# Substitutions in a minibinder against a DUF3368 protein

The target is a DUF3368 domain-containing protein from Thermoprotei.

Target sequence: MNRRCIVVNSSVVIALARVNLLDVIIRLYKEVIIPSAVYDEVVIRGQGRPGSEELEMLVQQGKARLLSPGDKRLVEALHDPLGLGEAEAIALALEHGCIVALDDRIARSKARSMGLKVIGTLGLLREAYDTNIIDKDRLIQSLEQLRQHGFRISERVLRELIGKLG

Starting minibinder: DEDFDIDSLGPSDLEKLMRMLRYFRRMRRRYLRQGDEDRAEYYRSLIDRARDFYHQNMGEDDDDFEDFWLFDV

The two are predicted to dock like this:
Amino acid sequence: MNRRCIVVNSSVVIALARVNLLDVIIRLYKEVIIPSAVYDEVVIRGQGRPGSEELEMLVQQGKARLLSPGDKRLVEALHDPLGLGEAEAIALALEHGCIVALDDRIARSKARSMGLKVIGTLGLLREAYDTNIIDKDRLIQSLEQLRQHGFRISERVLRELIGKLG
Amino acid sequence: DEDFDIDSLGPSDLEKLMRMLRYFRRMRRRYLRQGDEDRAEYYRSLIDRARDFYHQNMGEDDDDFEDFWLFDV
């Protein structure tokens, strides 16, 4: 019904690629925007690491759009507390009226203070489950794999998920 | 189906909010699977209202909770 676009930061790309679910983003959203700084970090500088081949393929196939923000001053203002990829993701989300995918607490707080809707890796996995892209077992498996790779998941989320599955 | 009135929640009703969210998301999943977009959207709107309640009354410390349980696409 509502068409939605999303701008995706590096950490989200990498996390989803680690669990082989990066394609979930293009199944959930009509338009997927990748900031140039994110592409540089993951594909150009990140060759051989998780997400590099997967992200490159999505862009080459036209399934995700590679864009640079027009507001360079905003990017510079955001960059000092945030990573360049996060700064570009926020700037692009503001320019295009999109949701922004961020996992870092400081970046998420800043994006929300600027009026953006924010989602993270866990939220994307939950939506994949809610929309029947993945089943319950795959959701649990993915969360466990992320923890094994050092992704911090709050105890409240884990407790509620386990209790639900019980 | 019973007493899932978001307006009846107090600031300490996190467990009730969680039960509501589990129900709303289960119903949304069910109607999406059946192709009933109108009913799925109704439950999505209830999830949005629960998110607003959480932001206004309960928590700011747990982005994973907000992200995992409250956000809707």

All structures and binding changes described here are computational predictions, not experimental observations.

## R to Y at position 22, D to L at position 72

The binder's R22 forms a salt bridge with target E160 and touches K164, while its D72 sits near the like-charged target E127. What happens when both lose their charge?

Predicted binding holds level, so the starting design remains the parent. The pose shifts, Y22 keeps only target K164, and L72 finds no steady partner.

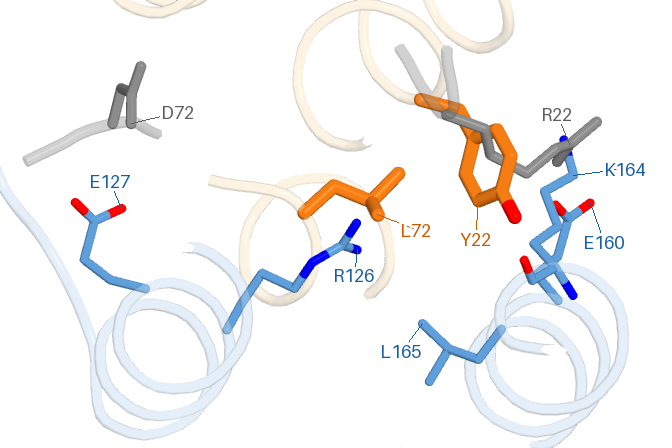
Binder positions 22 (R to Y) and 72 (D to L), old side chains gray and new orange, with target R126, E127, E160 and K164 in blue. Dashes in these pictures mark polar contacts in a single prediction; the text follows the consensus of the predictions, so the two can differ.

## F to T at position 65, F to W at position 71

Binder F65 rests on target R156, and binder F71 on target I99, V118 and I119. What comes of shrinking one and enlarging the other?

Computed binding is about the same, and the parent stays. Neither new residue holds a contact in the shifted pose, suggesting that neither phenylalanine is essential.

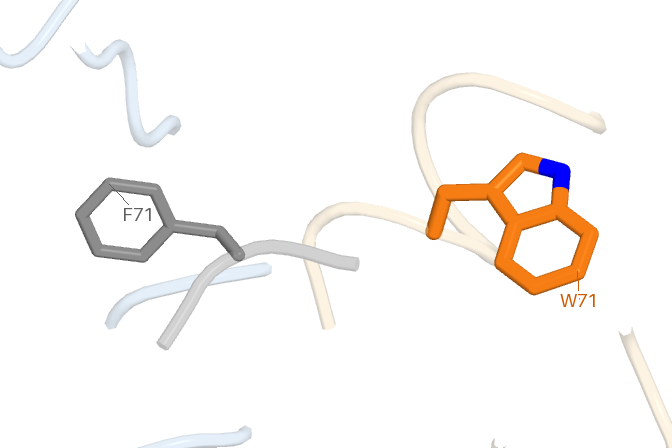
F to W at position 71, with the old binder overlaid on the new pose.

## R to N at position 25, R to P at position 28, E to K at position 66

Binder R25 pairs with target D130 beside R126, binder R28 pairs with target E127, and binder E66 grazes target R112. How much do these charges matter?

The candidate is inferior by the score and is dropped. It has no reliable pose. Lost salt bridges or a proline within the first helix could be responsible.

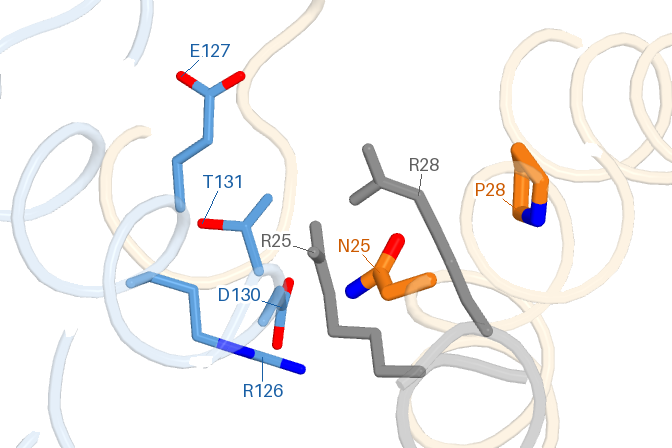
Positions 25 (R to N) and 28 (R to P), with target R126, E127, D130 and T131.

## R to W at position 22

How does tryptophan compare with the binder arginine that meets target E160 and K164?

Predicted affinity is essentially unchanged, and the parent stands. The binder shifts, with W22 against target Y129, L161, K164 and L165. Added packing may offset the lost salt bridge.

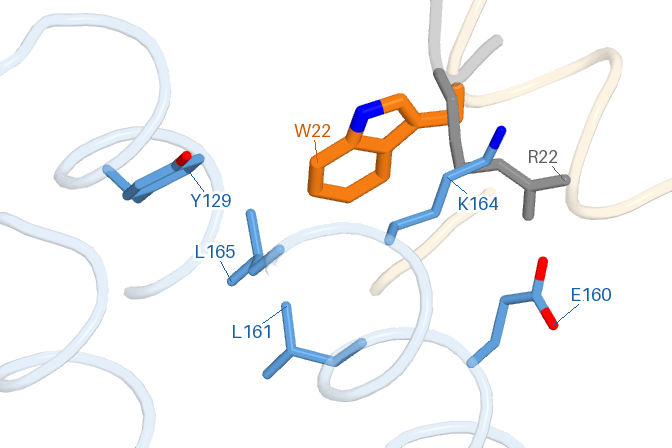
R to W at position 22, with target Y129, E160, L161, K164 and L165.

## S to G at position 12

Binder S12 lies in a loop without a lasting target contact. Does flexible glycine make a difference?

The score barely distinguishes them, so serine stays. G12 has no steady partner either.

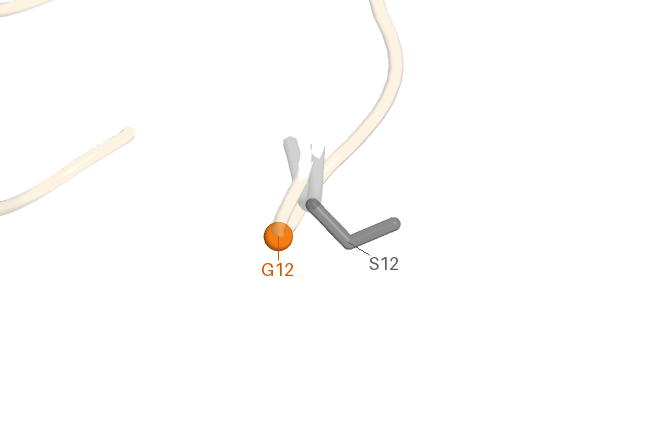
S to G at position 12.

## E to F at position 2, M to L at position 18, W to F at position 69

Binder E2 has no regular partner, while M18 and W69 both lean on target E160. What follows from replacing all three?

Computed binding hardly moves, and the parent is retained. In a shifted pose, F2 stays free, L18 keeps target E160, and F69 touches both E160 and V157.

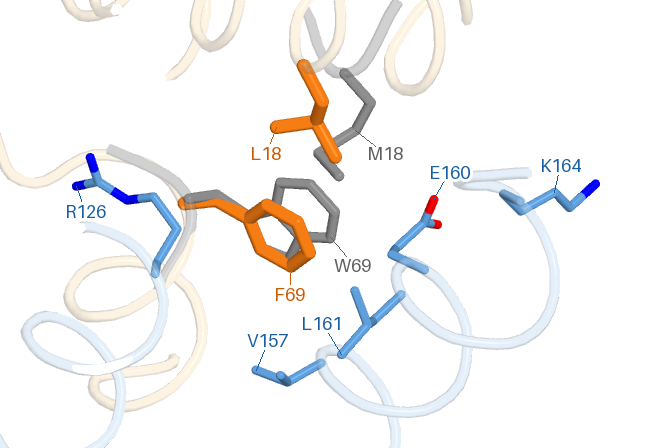
Positions 69 (W to F) and 18 (M to L), with target V157, E160 and L161.

## F to M at position 68, F to A at position 71

In the binder's third helix, F68 sits among target R126, L139, L143, V157 and L161. Just beyond, binder F71 covers target I99, V118 and I119. What if both rings go?

Predicted binding is far stronger, and this candidate becomes the parent. M68 contacts target R126, L143 and V157, while A71 keeps target I119. The pose adjusts, letting binder D61 pair with target R156 and binder R29 make a backbone hydrogen bond to target N132. Less bulk may let the binder settle better, though neither substitution can be credited alone.

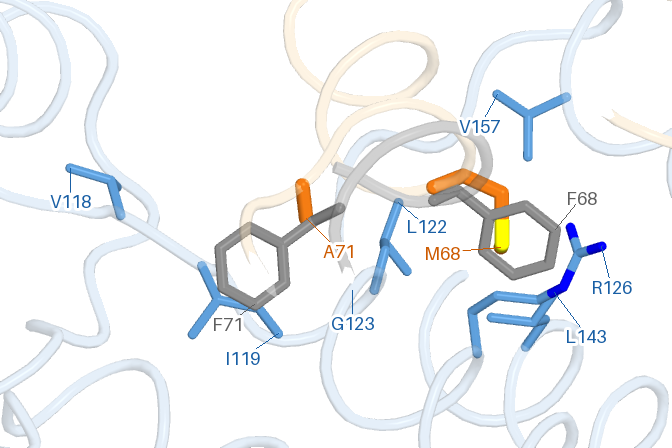
Positions 68 (F to M) and 71 (F to A), with target I119, R126, L143 and V157.

## D to E at position 61

The binder's loop residue D61 now pairs with target R156. Does one extra methylene matter?

Predicted affinity increases, and E61 is carried forward. The partner is the same, so the contacts leave the gain unexplained; perhaps the longer acid reaches it with less strain.

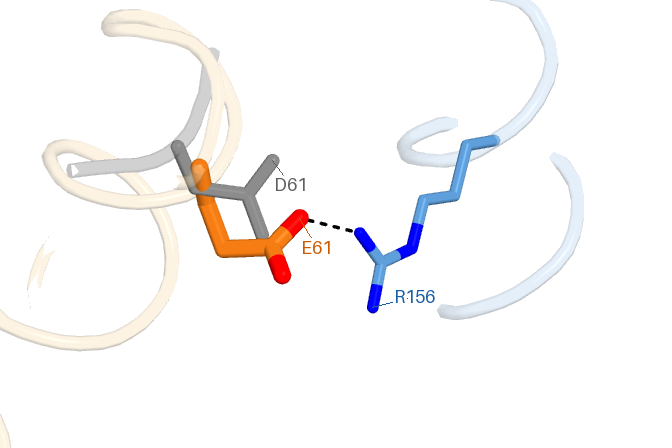
D to E at position 61, with target R156.

## D to W at position 62

Next door, binder D62 only brushes target R152. How does a large aromatic fare here?

Computed binding goes down sharply, and the substitution is discarded. The model cannot place the binder with confidence. Bulk may disturb the loop, or the acid may matter near so many target arginines.

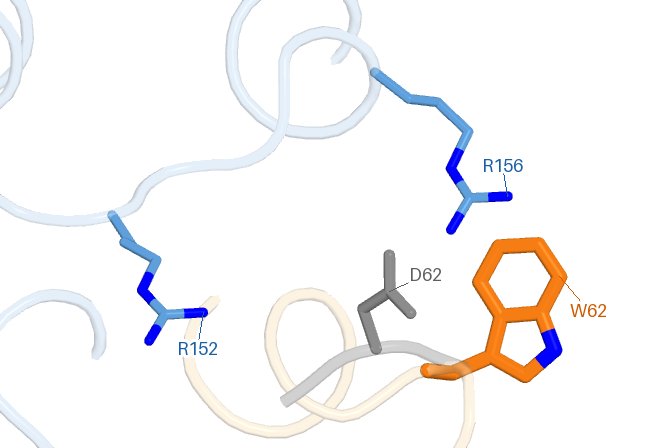
D to W at position 62, with target R152 and R156.

## D to P at position 72

In the current parent, D72 forms a salt bridge with target K117 and hydrogen bonds with the backbone of target V118. What does proline do in its place?

This candidate is more likely to bind, by the model, and becomes the parent. P72 gives up those polar bonds but lies against target I99, K117 and V118, and binder D63 regains a salt bridge with target R108. A stiffer tail on a largely nonpolar patch plausibly repays the loss.

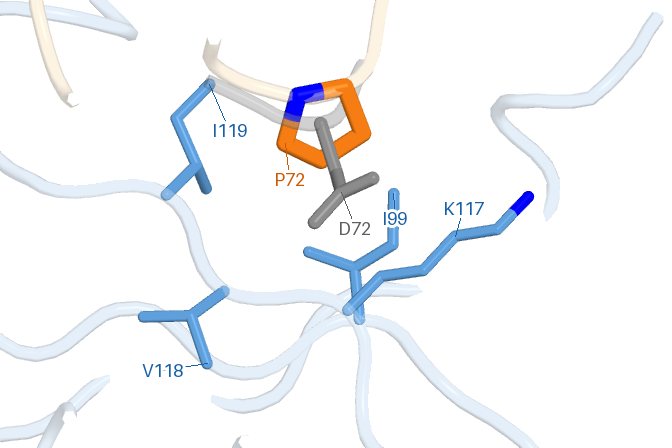
D to P at position 72, with target I99, K117, V118 and I119.

## R to Q at position 22, E to D at position 61, D to W at position 63

Binder R22 touches target K164, binder E61 pairs with target R156, and binder D63 engages target R105, R108 and R112. Where does changing all three lead?

Predicted binding is weaker, so the parent stays. Q22 keeps its contact, D61 makes a backbone hydrogen bond to target R105, and W63 disengages. The missing salt bridges are a likely cause.

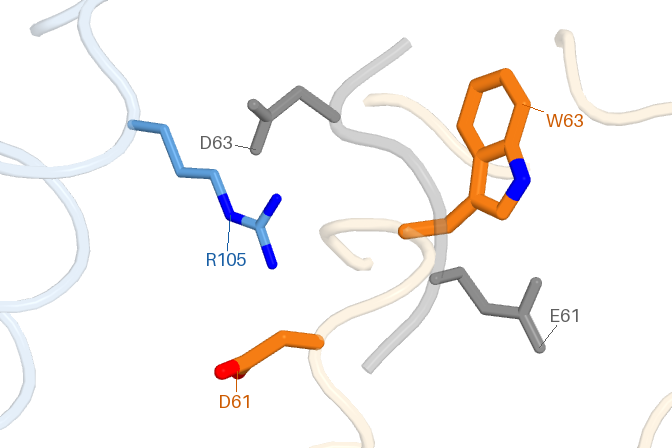
Positions 63 (D to W) and 61 (E to D), with target R105 and the old binder overlaid on the new pose.

## R to Y at position 28, E to D at position 61, D to L at position 67

Binder R28 and E61 pair with target E127 and R156. Binder D67 pairs with target R108 and hydrogen bonds to the backbone at G120, L122 and G123. How does the interface respond to these substitutions?

Predicted affinity decreases greatly, and none is kept. In a different pose, Y28 meets target E127 and T131, D61 pairs with target R152, and L67 moves to target L143 and V157. Leucine's side chain cannot accept hydrogen bonds, so an anchor is probably lost, though its effect is not isolated.

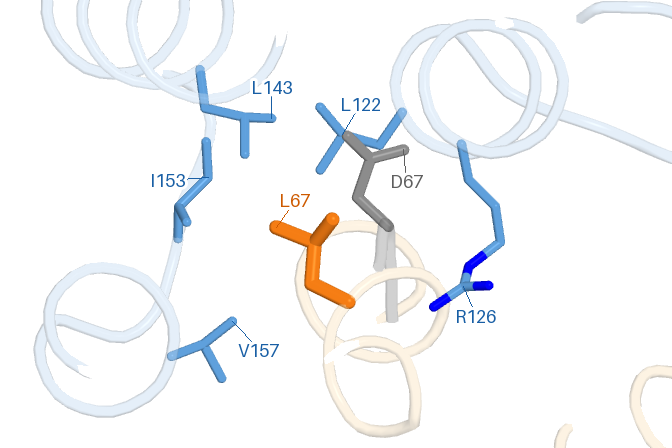
D to L at position 67, with target L122, L143 and V157 and the old binder overlaid on the new pose.

## R to V at position 44

R44, in the binder's second helix, has no persistent target contact. Does valine change anything?

The candidate is about level by the score and is not adopted. V44 likewise stays out of the interface.

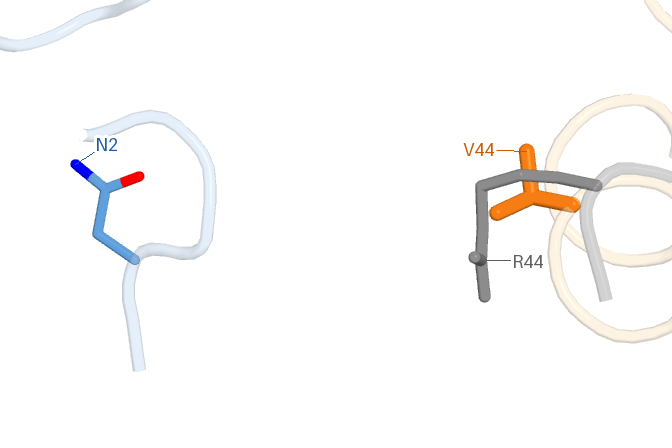
R to V at position 44, with target N2.

## R to Y at position 28, D to F at position 64

Binder R28 pairs with target E127, while binder D64 hydrogen bonds to target S154 and touches V157. What do two aromatics bring?

The candidate is far less likely to bind, by the model, and is set aside. F64 nestles among target L122, I153, V157 and L161, but Y28 has no stable contact and binder L32 leaves target T131. The added packing apparently cannot replace the polar links.

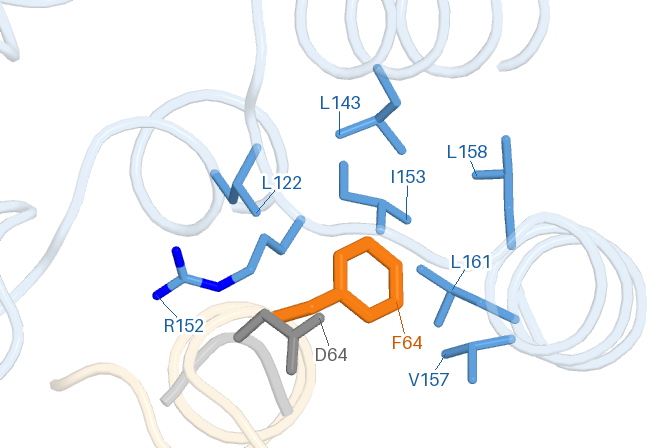
D to F at position 64, with target L122, I153, V157 and L161.

## R to Q at position 28, E to S at position 66, A to F at position 71

Binder R28 holds target E127, binder E66 skims target R112, and binder A71 touches target I119. What if two charges go and the ring returns?

Computed binding goes down steeply, leaving the parent in place. No dependable pose emerges, so contacts cannot apportion the loss.

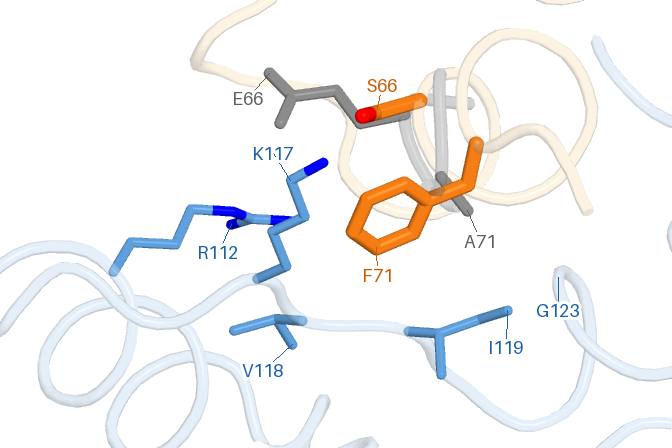
Positions 71 (A to F) and 66 (E to S), with target R112, V118 and I119.

## R to T at position 28

What happens when binder R28, the partner of target E127, is replaced alone?

Predicted binding is much weaker, and arginine stays. T28 makes no lasting contact. As the pose shifts, binder R25 and R29 turn to target E127, leaving target D130 and Y129 respectively. R28 therefore seems to hold the first helix in register, and its removal may have contributed to earlier losses.

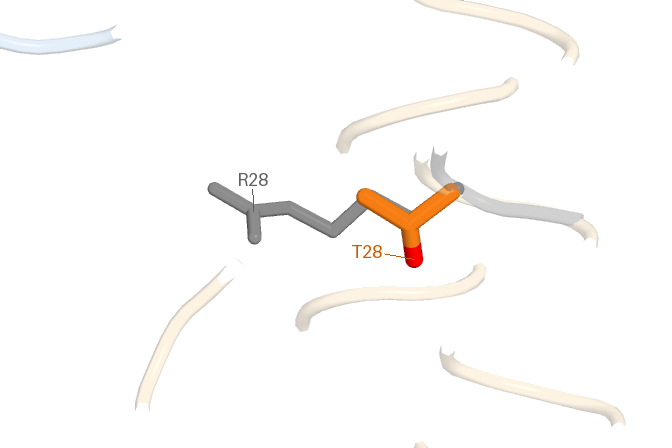
R to T at position 28, with the old binder overlaid on the new pose.

## D to E at position 62, W to F at position 69, V to I at position 73

Binder D62 now lacks a steady partner, binder W69 lies on target R126 and E160, and binder V73 touches target E127. What do three conservative substitutions add up to?

The candidate is superior by the score and is kept. E62 gains a salt bridge with target R105, F69 fits against target V157, E160 and L161, and I73 stays on target E127. The new charge pair and nonpolar contacts may both help, but their shares are unknown.

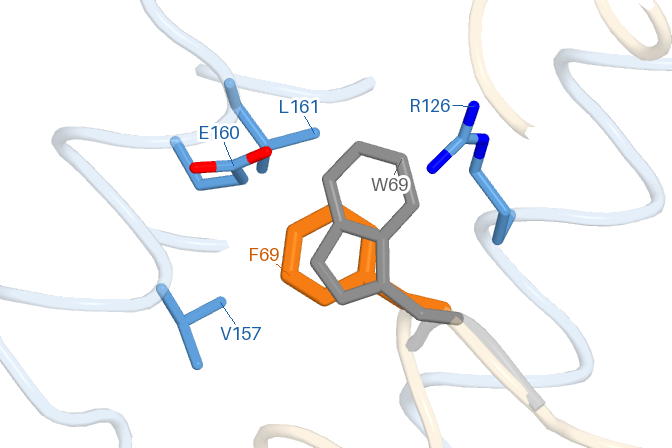
W to F at position 69, with target R126, V157, E160 and L161.

## The resulting design

This last candidate is the best overall, with far stronger predicted binding than the start. It carries E61, E62, M68, F69, A71, P72 and I73.

Final sequence: DEDFDIDSLGPSDLEKLMRMLRYFRRMRRRYLRQGDEDRAEYYRSLIDRARDFYHQNMGEEEDDFEDMFLAPI

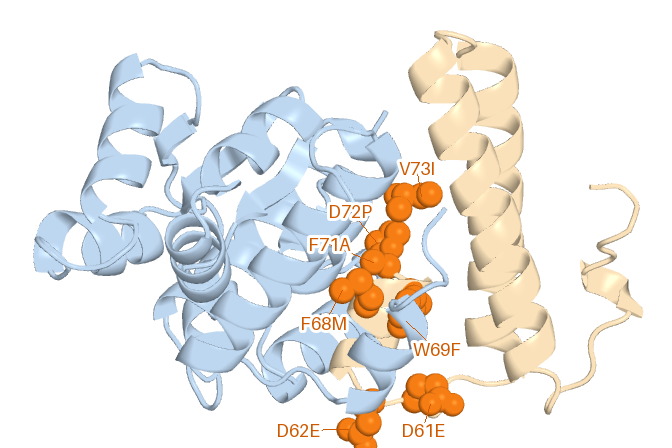
The final complex, target pale blue and binder pale orange, with side chains that differ from the start as orange spheres.

The predictions favor acids in and just before the binder's third helix. Binder E61, E62 and D63 meet the target's R156, R105, R108 and R112, while binder D64 and D67 hydrogen bond to the target backbone. On the first helix, they favor arginine at position 28 opposite target E127, supported by binder R25 and R29 around target D130.

For the nonpolar contacts, moderate size is preferred: binder M68 and F69 on the target patch around V157 and L161, and compact A71 and P72 along target K117 to I119. Binder positions 12, 22 and 44 tolerate the replacements tried.

By the model, the things to avoid are removing binder R28 and putting bulky hydrophobic residues in place of the acids at positions 62, 63, 64 and 67, although the last three are tested only alongside other substitutions.